Target: thioredoxin family protein from Peribacillus (the sequence may be one domain of it): MSIHSFSLEQLQQNILDNEIYGIYIYTPICGTCQVASKMLTVVESMLHELKVERIDLNFLPDLANHYKIESVPCFLLFENGTLKERIYAFQSVPDLYTKLNR

Starting nanobody, the first template, with both chains numbered sequentially from their first residue: QVQLVESGGGSVQAGGSLRLSCAASGSTLPPSSMGWYRQAPGKQRELVAAITNSLRAAYADFVKGRFTISRDNAKNTVYLQMNSLKPEDTAVYYCKALLLSSGAPQKIYDYWGQGTQVTVSS

In silico complex, binder last:
């Protein structure tokens, strides 16, 4: 049994509390989500100021409507509370690094 | 094409119980998750509970312990057992289904029922 305590309000507060904040949206049965997550992990190791929250969409489904997320995997990058990048295509580690290096 | 039909709403006195049902039809794919939202007059619609097709459930903090969500995958039907009802639970309750396409990336489709009124008198 799994109880997920993350709420949209908590994510919004985290966005405001951090200069750079990322939200990675996935589902467990999404094949490409595993590859995208691994690429993201590599980029996180290079961008020490970036904090990333990984969200299973099944347990926070209103996230998709709120941020107008059309598909998974998806990464949202916020800088000083403002959405700066919306990423659906995880082409390569260098491409992702360039988009997320703030 | 996907239709969600809620039932089981009504009026009860505080401390009472209601069981909501919502059946999904018209989809060739089972919903990835189904759930319940509610909206009281003058308030924003808020999540109550959600359950995945693998029967893993999550609840909003305000209703955990009083409500139980369950799901019958063979019927694509979700249920919300509401116990120990309070006047604050008075709202229209909406069924929601989240469908994900096959393939990559998985497209997100969500569908809403028309709602069922729950009224809890003190």
């Amino acid at each position: 049994m799994s109880i997920h305590s993350f709420s949209l309000e908590q994510l919004q507060q985290n966005i405001l509390d951090n200069e750079i904040y990322g939200i990675y949206i996935y589902t467990p049965i999404c094949g490409t989500c595993q590859v995208a997550s691994k690429m993201l992990t590599v980029v996180e190791s290079m961008l020490h100021e970036l904090k990333v929250e990984r969200i299973d969409l099944n347990f926070l489904p209103d996230l998709a409507n709120h941020y107008k997320i059309e598909s998974v995997p998806c990464f949202l990058l916020f800088e000083n509370g403002t959405l700066k990048e919306r990423i659906y295509a995880f082409q390569s580690v260098p491409d992702l690094y360039t988009k997320l290096n703030r | 094409q996907v239709q969600l039909v809620e039932s089981g709403g009504g009026s009860v006195q505080a401390g009472g119980s209601l069981r909501l049902s919502c059946a999904a039809s018209g989809s060739t794919l089972p919903p990835s998750s189904m759930g319940w939202y509610r909206q009281a007059p003058g308030k924003q619609r808020e999540l109550v509970a959600a359950i995945t097709n693998s029967l893993r459930a999550a609840y909003a903090d305000f209703v955990k312990g009083r409500f139980t969500i369950s799901r019958d995958n063979a019927k694509n039907t979700v249920y919300l057992q509401m116990n120990s009802l309070k006047p604050e639970d008075t709202a229209v309750y909406y069924c929601k289904a989240l469908l994900l396409s096959s393939g990559a990336p998985q497209k997100i489709y969500d569908y809403w029922g028309q709602g069922t009124q729950v009224t809890v008198s003190s």

No nanobody described here was made or assayed; the structures and the binding effects were all computed.

## S32Y and A57I

Introducing S32Y and A57I together was predicted to lower binding to the target, so the template stayed as it was. S32, in CDR1, had hydrogen-bonded to the target's N58, a loop residue. A57, in CDR2, had made only slight contact with the target's S2 and F59. The variant could not be placed reliably, so its new contacts are unknown. Tyrosine is far bulkier than serine, which may have been too much for this spot, but the two swaps were not separated.

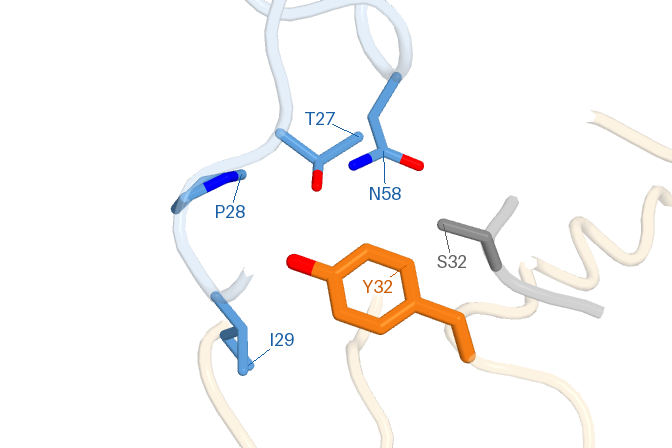
Close-up of S32Y, with the old side chain in gray, the new one in orange and target residues T27, P28, I29 and N58 in blue. In every panel, a dashed line is a polar contact in that particular model; the text goes by what most predictions agree on, which may be fewer bonds.

## T52D and P105N

If T52D and P105N were tested together, the variant should come out far ahead of the template; both swaps were carried forward. In CDR2, D52 kept the modelled packing of T52 against the target's N58 and F59. In CDR3, P105 had packed on the target's S71, whereas N105 hydrogen-bonded to T32 on a target helix. The neighboring A104 exchanged its packing on T32 for a hydrogen bond from its backbone to the same residue. The new polar contacts at T32 probably helped, although the pair does not show how much each swap contributed.

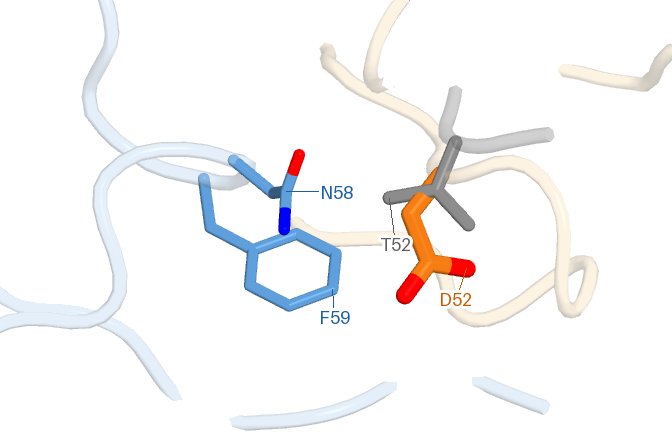
Close-up of T52D beside target residues N58 and F59.

## S33V and N105V

Our model estimated that S33V combined with N105V strongly diminished binding, and the template was kept. S33, in CDR1, had packed on the target's N58 and hydrogen-bonded to its backbone, while N105 had bonded to T32. No trustworthy placement was obtained for the variant. Valine's side chain cannot hydrogen-bond, so both swaps removed a polar partner, a likely but unseparated cause of the predicted loss.

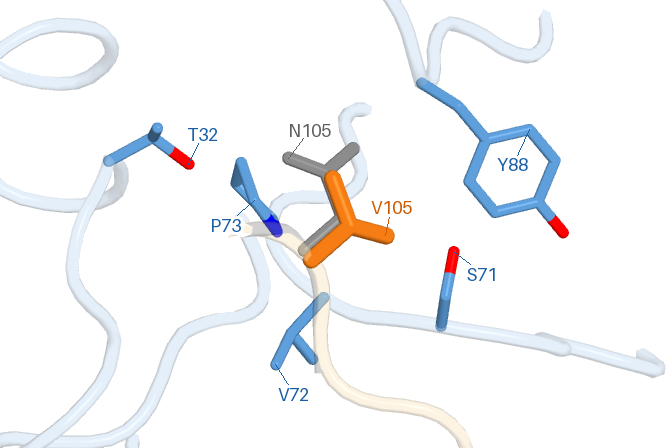
Close-up of N105V, with target residues T32, S71, V72, P73 and Y88.

## N53S and N105P

The variant carrying N53S and N105P looked, frankly, like a step backward in the predictions, and the template did not change. Position 53, in CDR2, had no steady contact with the target before or after. In CDR3, P105 returned to packing on the target's S71 and gave up the bond to T32. The modelled hydrogen bonds from A104's backbone to T32 and from Q106 to T27 also disappeared, while Y37 bonded to D62 itself rather than to its backbone. The lost polar contacts around position 105 probably mattered more than N53S, though the swaps were made together.

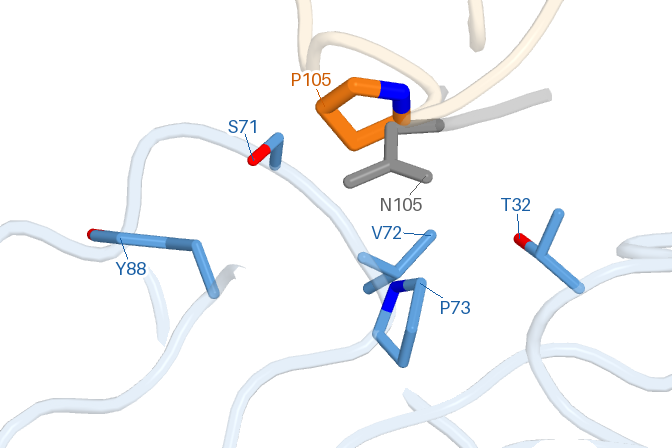
Close-up of N105P, with target residues T32, S71, V72, P73 and Y88.

## S32Y and K107L

The complex between the target and the variant with S32Y and K107L was predicted to bind much less tightly than the template, which was retained. S32 again gave up its place beside the target's N58 to a tyrosine. K107, in CDR3, had only grazed the target's E70 and S71. The model did not settle on a dependable arrangement, so the contacts of Y32 and L107 cannot be read. Tyrosine's bulk is again a possible reason, but K107L may also have contributed.

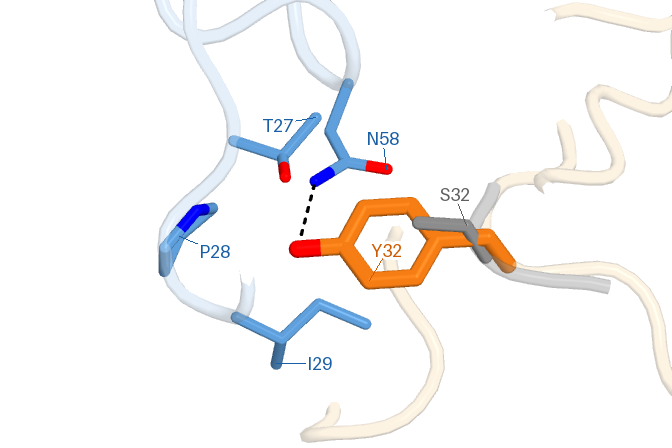
Close-up of S32Y, with target residues T27, P28, I29 and N58.

## R56Y

Introducing R56Y alone was predicted to lower binding to the target by a large margin, and the template stood. R56, in CDR2, had packed on the target's F59 and formed a salt bridge with D56, an acidic residue on a strand. Y56 kept the contact with F59 and added one with I3, and the binder's Y37 gained packing on P61. These nonpolar gains evidently did not compensate in the prediction. The likely reason is charge: tyrosine cannot replace arginine's salt bridge to D56.

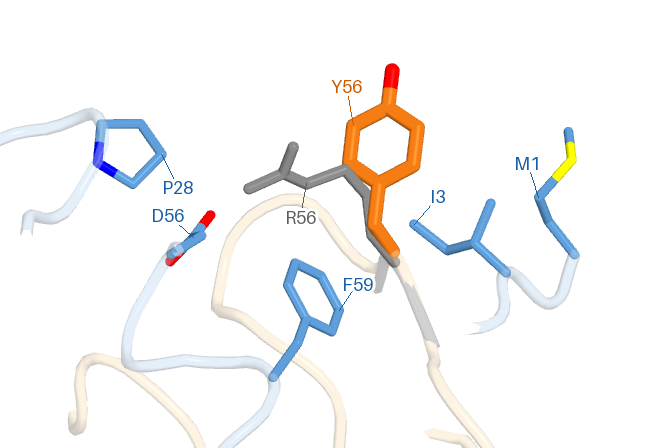
Close-up of R56Y, with target residues M1, I3, P28, D56 and F59.

## L98S and Q106M

If L98S and Q106M were tested together, the variant should come out far behind the template, so neither was adopted. Both positions are in CDR3. L98 had packed on the target's L57 and P61. Q106 had hydrogen-bonded to T27, packed on C30 and paired backbone to backbone with V72. The variant's position on the target was too uncertain to interpret. Serine offers less nonpolar surface than leucine, and methionine lacks glutamine's amide, so either swap could plausibly have weakened the interface.

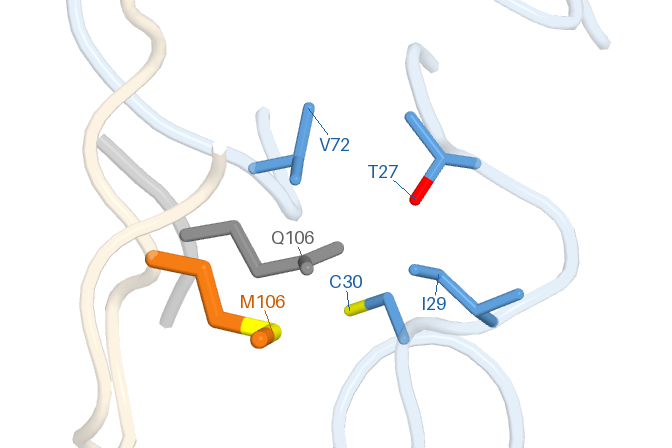
Close-up of Q106M, with target residues T27, I29, C30 and V72.

## S32N

Our model estimated that S32N, made alone, strongly diminished binding; serine was kept. This swap isolated the CDR1 position that had hydrogen-bonded to the target's N58. Asparagine is also polar, yet no reliable pose emerged. Polarity alone therefore seems insufficient here. Asparagine and tyrosine are both larger than serine, which suggests that a small side chain suits the site, although the missing contacts leave this unproven.

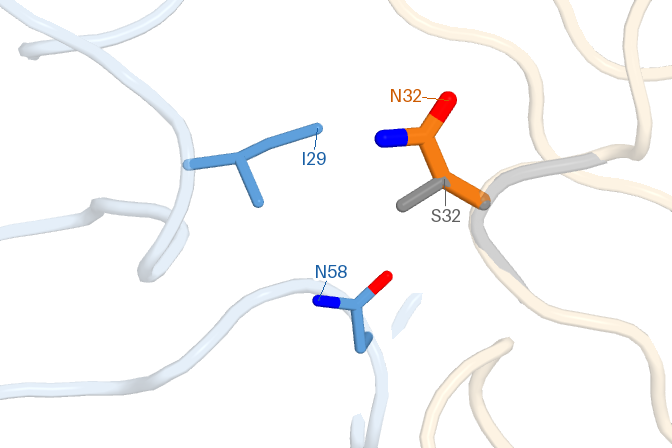
Close-up of S32N laid onto the earlier design's pose, with target residues I29 and N58.

## L55Y and A57M

The variant with L55Y and A57M looked, in all candor, like a wash: its predicted binding was about level with the template's, and the template was left unchanged. Both residues lie in CDR2 near the target's N-terminus. L55 lost a backbone-to-backbone hydrogen bond with M1, and Y55 only brushed that residue. M57 kept the backbone pairing with M1 and I3 and added side-chain packing on M1. Elsewhere, Y37 lost its bond to the backbone of D62. The gain and losses may have offset one another.

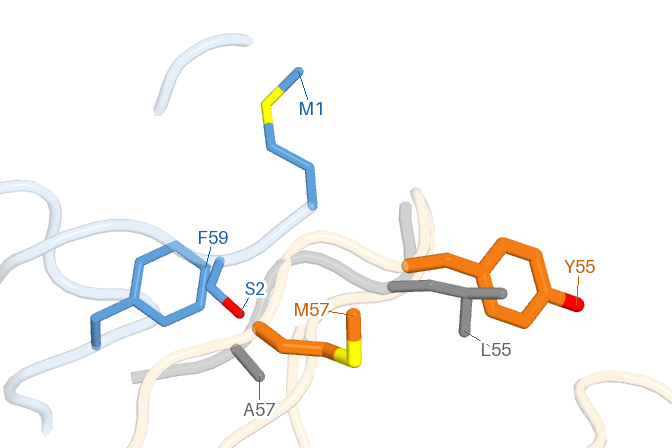
Close-up of A57M and L55Y, with target residues M1, S2 and F59.

## K107S and I108N

The complex formed by the variant with K107S and I108N was predicted to bind much less tightly than the template, so both original residues were kept. K107 had only light contact with the target's E70 and S71. Its CDR3 neighbor I108 had packed on L57, A64, I69, E70 and S71 and paired with E70 through the backbone. The new contacts could not be assigned with confidence. Replacing nonpolar isoleucine with polar asparagine in such a broad contact is the likelier source of the loss, but the swaps were not tested apart.

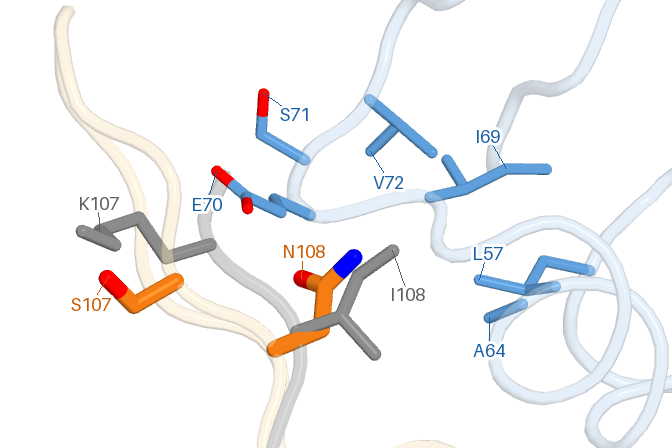
Close-up of I108N and K107S laid onto the earlier design's pose, with target residues L57, A64, I69, E70, S71 and V72.

## Q106V

Introducing Q106V by itself was predicted to lower binding to the target severely, and glutamine stayed in the template. Q106 had combined a hydrogen bond to T27, packing on C30 and backbone pairing with V72. What V106 did instead is unclear, because the modelled pose was unreliable. Valine is shorter and cannot make the side-chain hydrogen bond, which probably explains at least part of the loss.

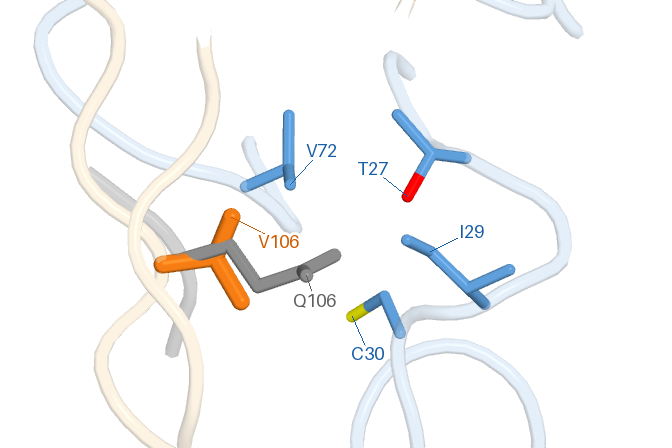
Close-up of Q106V, with target residues T27, I29, C30 and V72.

## L98V and N105V

If L98V and N105V were tested together, the variant should come out far behind the template, and both were dropped. V98 scarcely reached the target's P61, where L98 had packed on both L57 and P61. V105 lost the hydrogen bond to T32 and only skimmed S71 and V72. The binder's D52 also ended up close to the target's D56, a pairing of like charges, while I108 lost its packing on A64 and Y37 its bond to the backbone of D62. Valine's smaller size at 98 and lack of polarity at 105 probably both hurt, in unknown proportion.

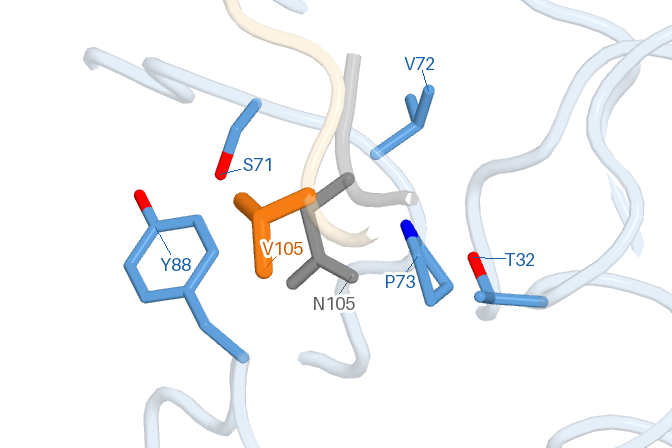
Close-up of N105V, with target residues T32, S71, V72, P73 and Y88.

## A57Q and N105T

Our model estimated that A57Q with N105T diminished binding, and the template remained in place. Q57 kept the CDR2 backbone pairing with the target's M1 and I3. T105 lost the hydrogen bond to T32 and made only faint contact with T32, V72 and P73, even though A104 now paired with T32 through the backbone. Y37 bonded to D62 itself instead of its backbone. Threonine is polar but shorter than asparagine, which may be why it did not recover the bond; a cost from A57Q cannot be excluded.

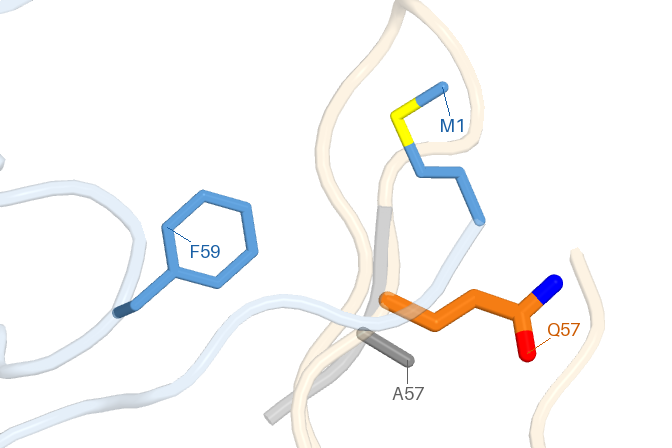
Close-up of A57Q, with target residues M1 and F59.

## D110L

The D110L variant honestly looked like an improvement in the predictions, and this single swap entered the template. D110, late in CDR3, had barely met the target's N65. L110 instead packed on P61. The model also showed K96 forming a salt bridge with the target's D62 and L98 packing on N58, while Y37 lost its bond to the backbone of D62. Leucine's nonpolar side chain probably suited the proline better than a charged aspartate.

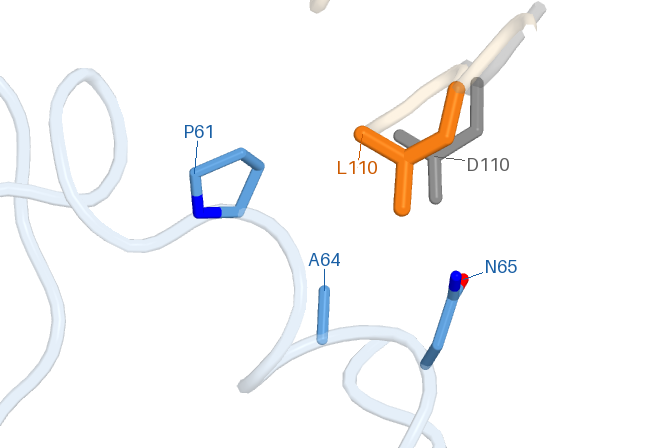
Close-up of D110L, with target residues P61, A64 and N65.

## K96T and A104S

The complex between the target and the variant with K96T and A104S was predicted to bind more tightly than the template, and both swaps were carried forward. T96 gave up K96's packing on P61 and its salt bridge with D62. The binder's R45 formed a salt bridge with D62 instead, and Y37 packed on P61 and regained its bond to the backbone of D62. At 104, the backbone kept its bond to T32 and added pairing with G31 and T32. These replacement contacts may account for the gain, but the share due to each swap is unknown.

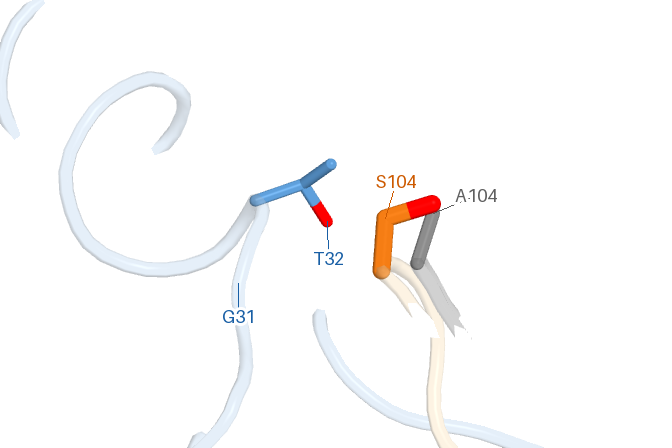
Close-up of A104S, with target residues G31 and T32.

## L55V and L110R

Introducing L55V and L110R together was predicted to lower binding to the target by a large margin, so the template kept both leucines. V55, like L55, barely contacted the target's M1. R110 still packed on P61 and added contacts with N65 and a salt bridge with D62. However, Y37 lost its packing on P61 and its bond to the backbone of D62, bonding to D62 itself instead, and L47 lost its packing on L60. The contacts do not fully explain so large a drop, given what R110 gained.

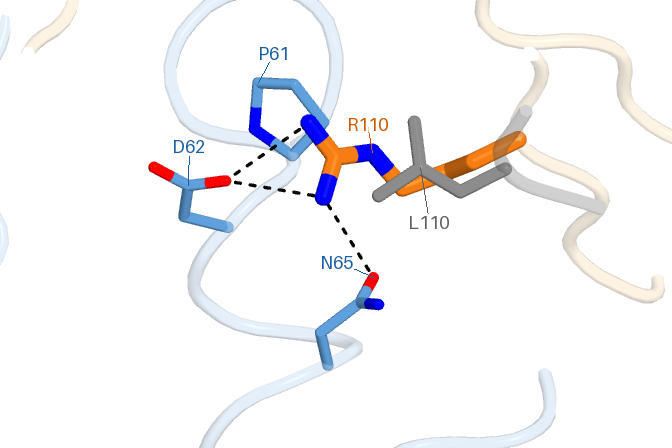
Close-up of L110R, with target residues P61, D62 and N65.

## Final design

The best design overall was the template containing T52D, K96T, A104S, N105 in place of P105, and D110L. It was predicted to bind far better than the starting nanobody.

Final nanobody: QVQLVESGGGSVQAGGSLRLSCAASGSTLPPSSMGWYRQAPGKQRELVAAIDNSLRAAYADFVKGRFTISRDNAKNTVYLQMNSLKPEDTAVYYCTALLLSSGSNQKIYLYWGQGTQVTVSS

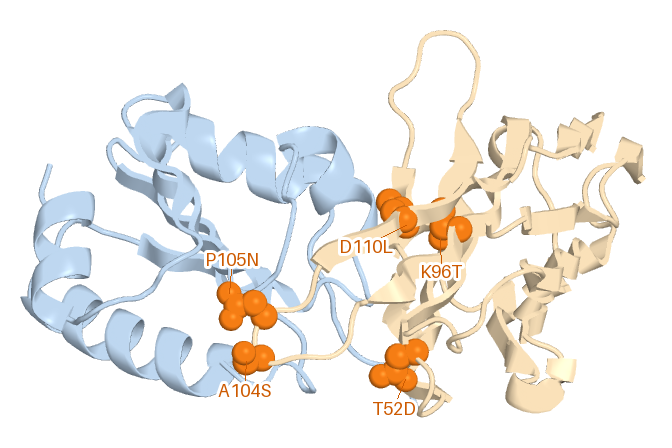
The whole final complex, with the target in pale blue, the binder in pale orange and the side chains that differ from the start as orange spheres.

## What this target wants from a binder

The predictions favor a CDR3 that combines nonpolar packing with precise polar contacts. Leucine at 98 and isoleucine at 108 suit the target's L57 and its surroundings; the smaller or polar replacements tried there fared badly, though always alongside other swaps. Glutamine at 106 is better supported, since Q106V alone was predicted to be very harmful. Asparagine at 105 can bond to T32, and every variant replacing it ranked lower, again with a second swap present. Leucine at 110 suits P61, as D110L showed alone; arginine there is best avoided, with some doubt because L55V accompanied it.

In CDR1, small serine at 32 is favored near N58, and S32N alone argues against enlarging it. Serine at 33 also looks worth keeping, on less certain evidence. In CDR2, arginine at 56 should be kept to pair with the target's acidic D56. Position 57 contacts the target mainly through its backbone, so its side chain may be more adjustable, but no swap there was tested alone. The benefits of D52, T96 and S104 likewise remain tied to the swaps made with them.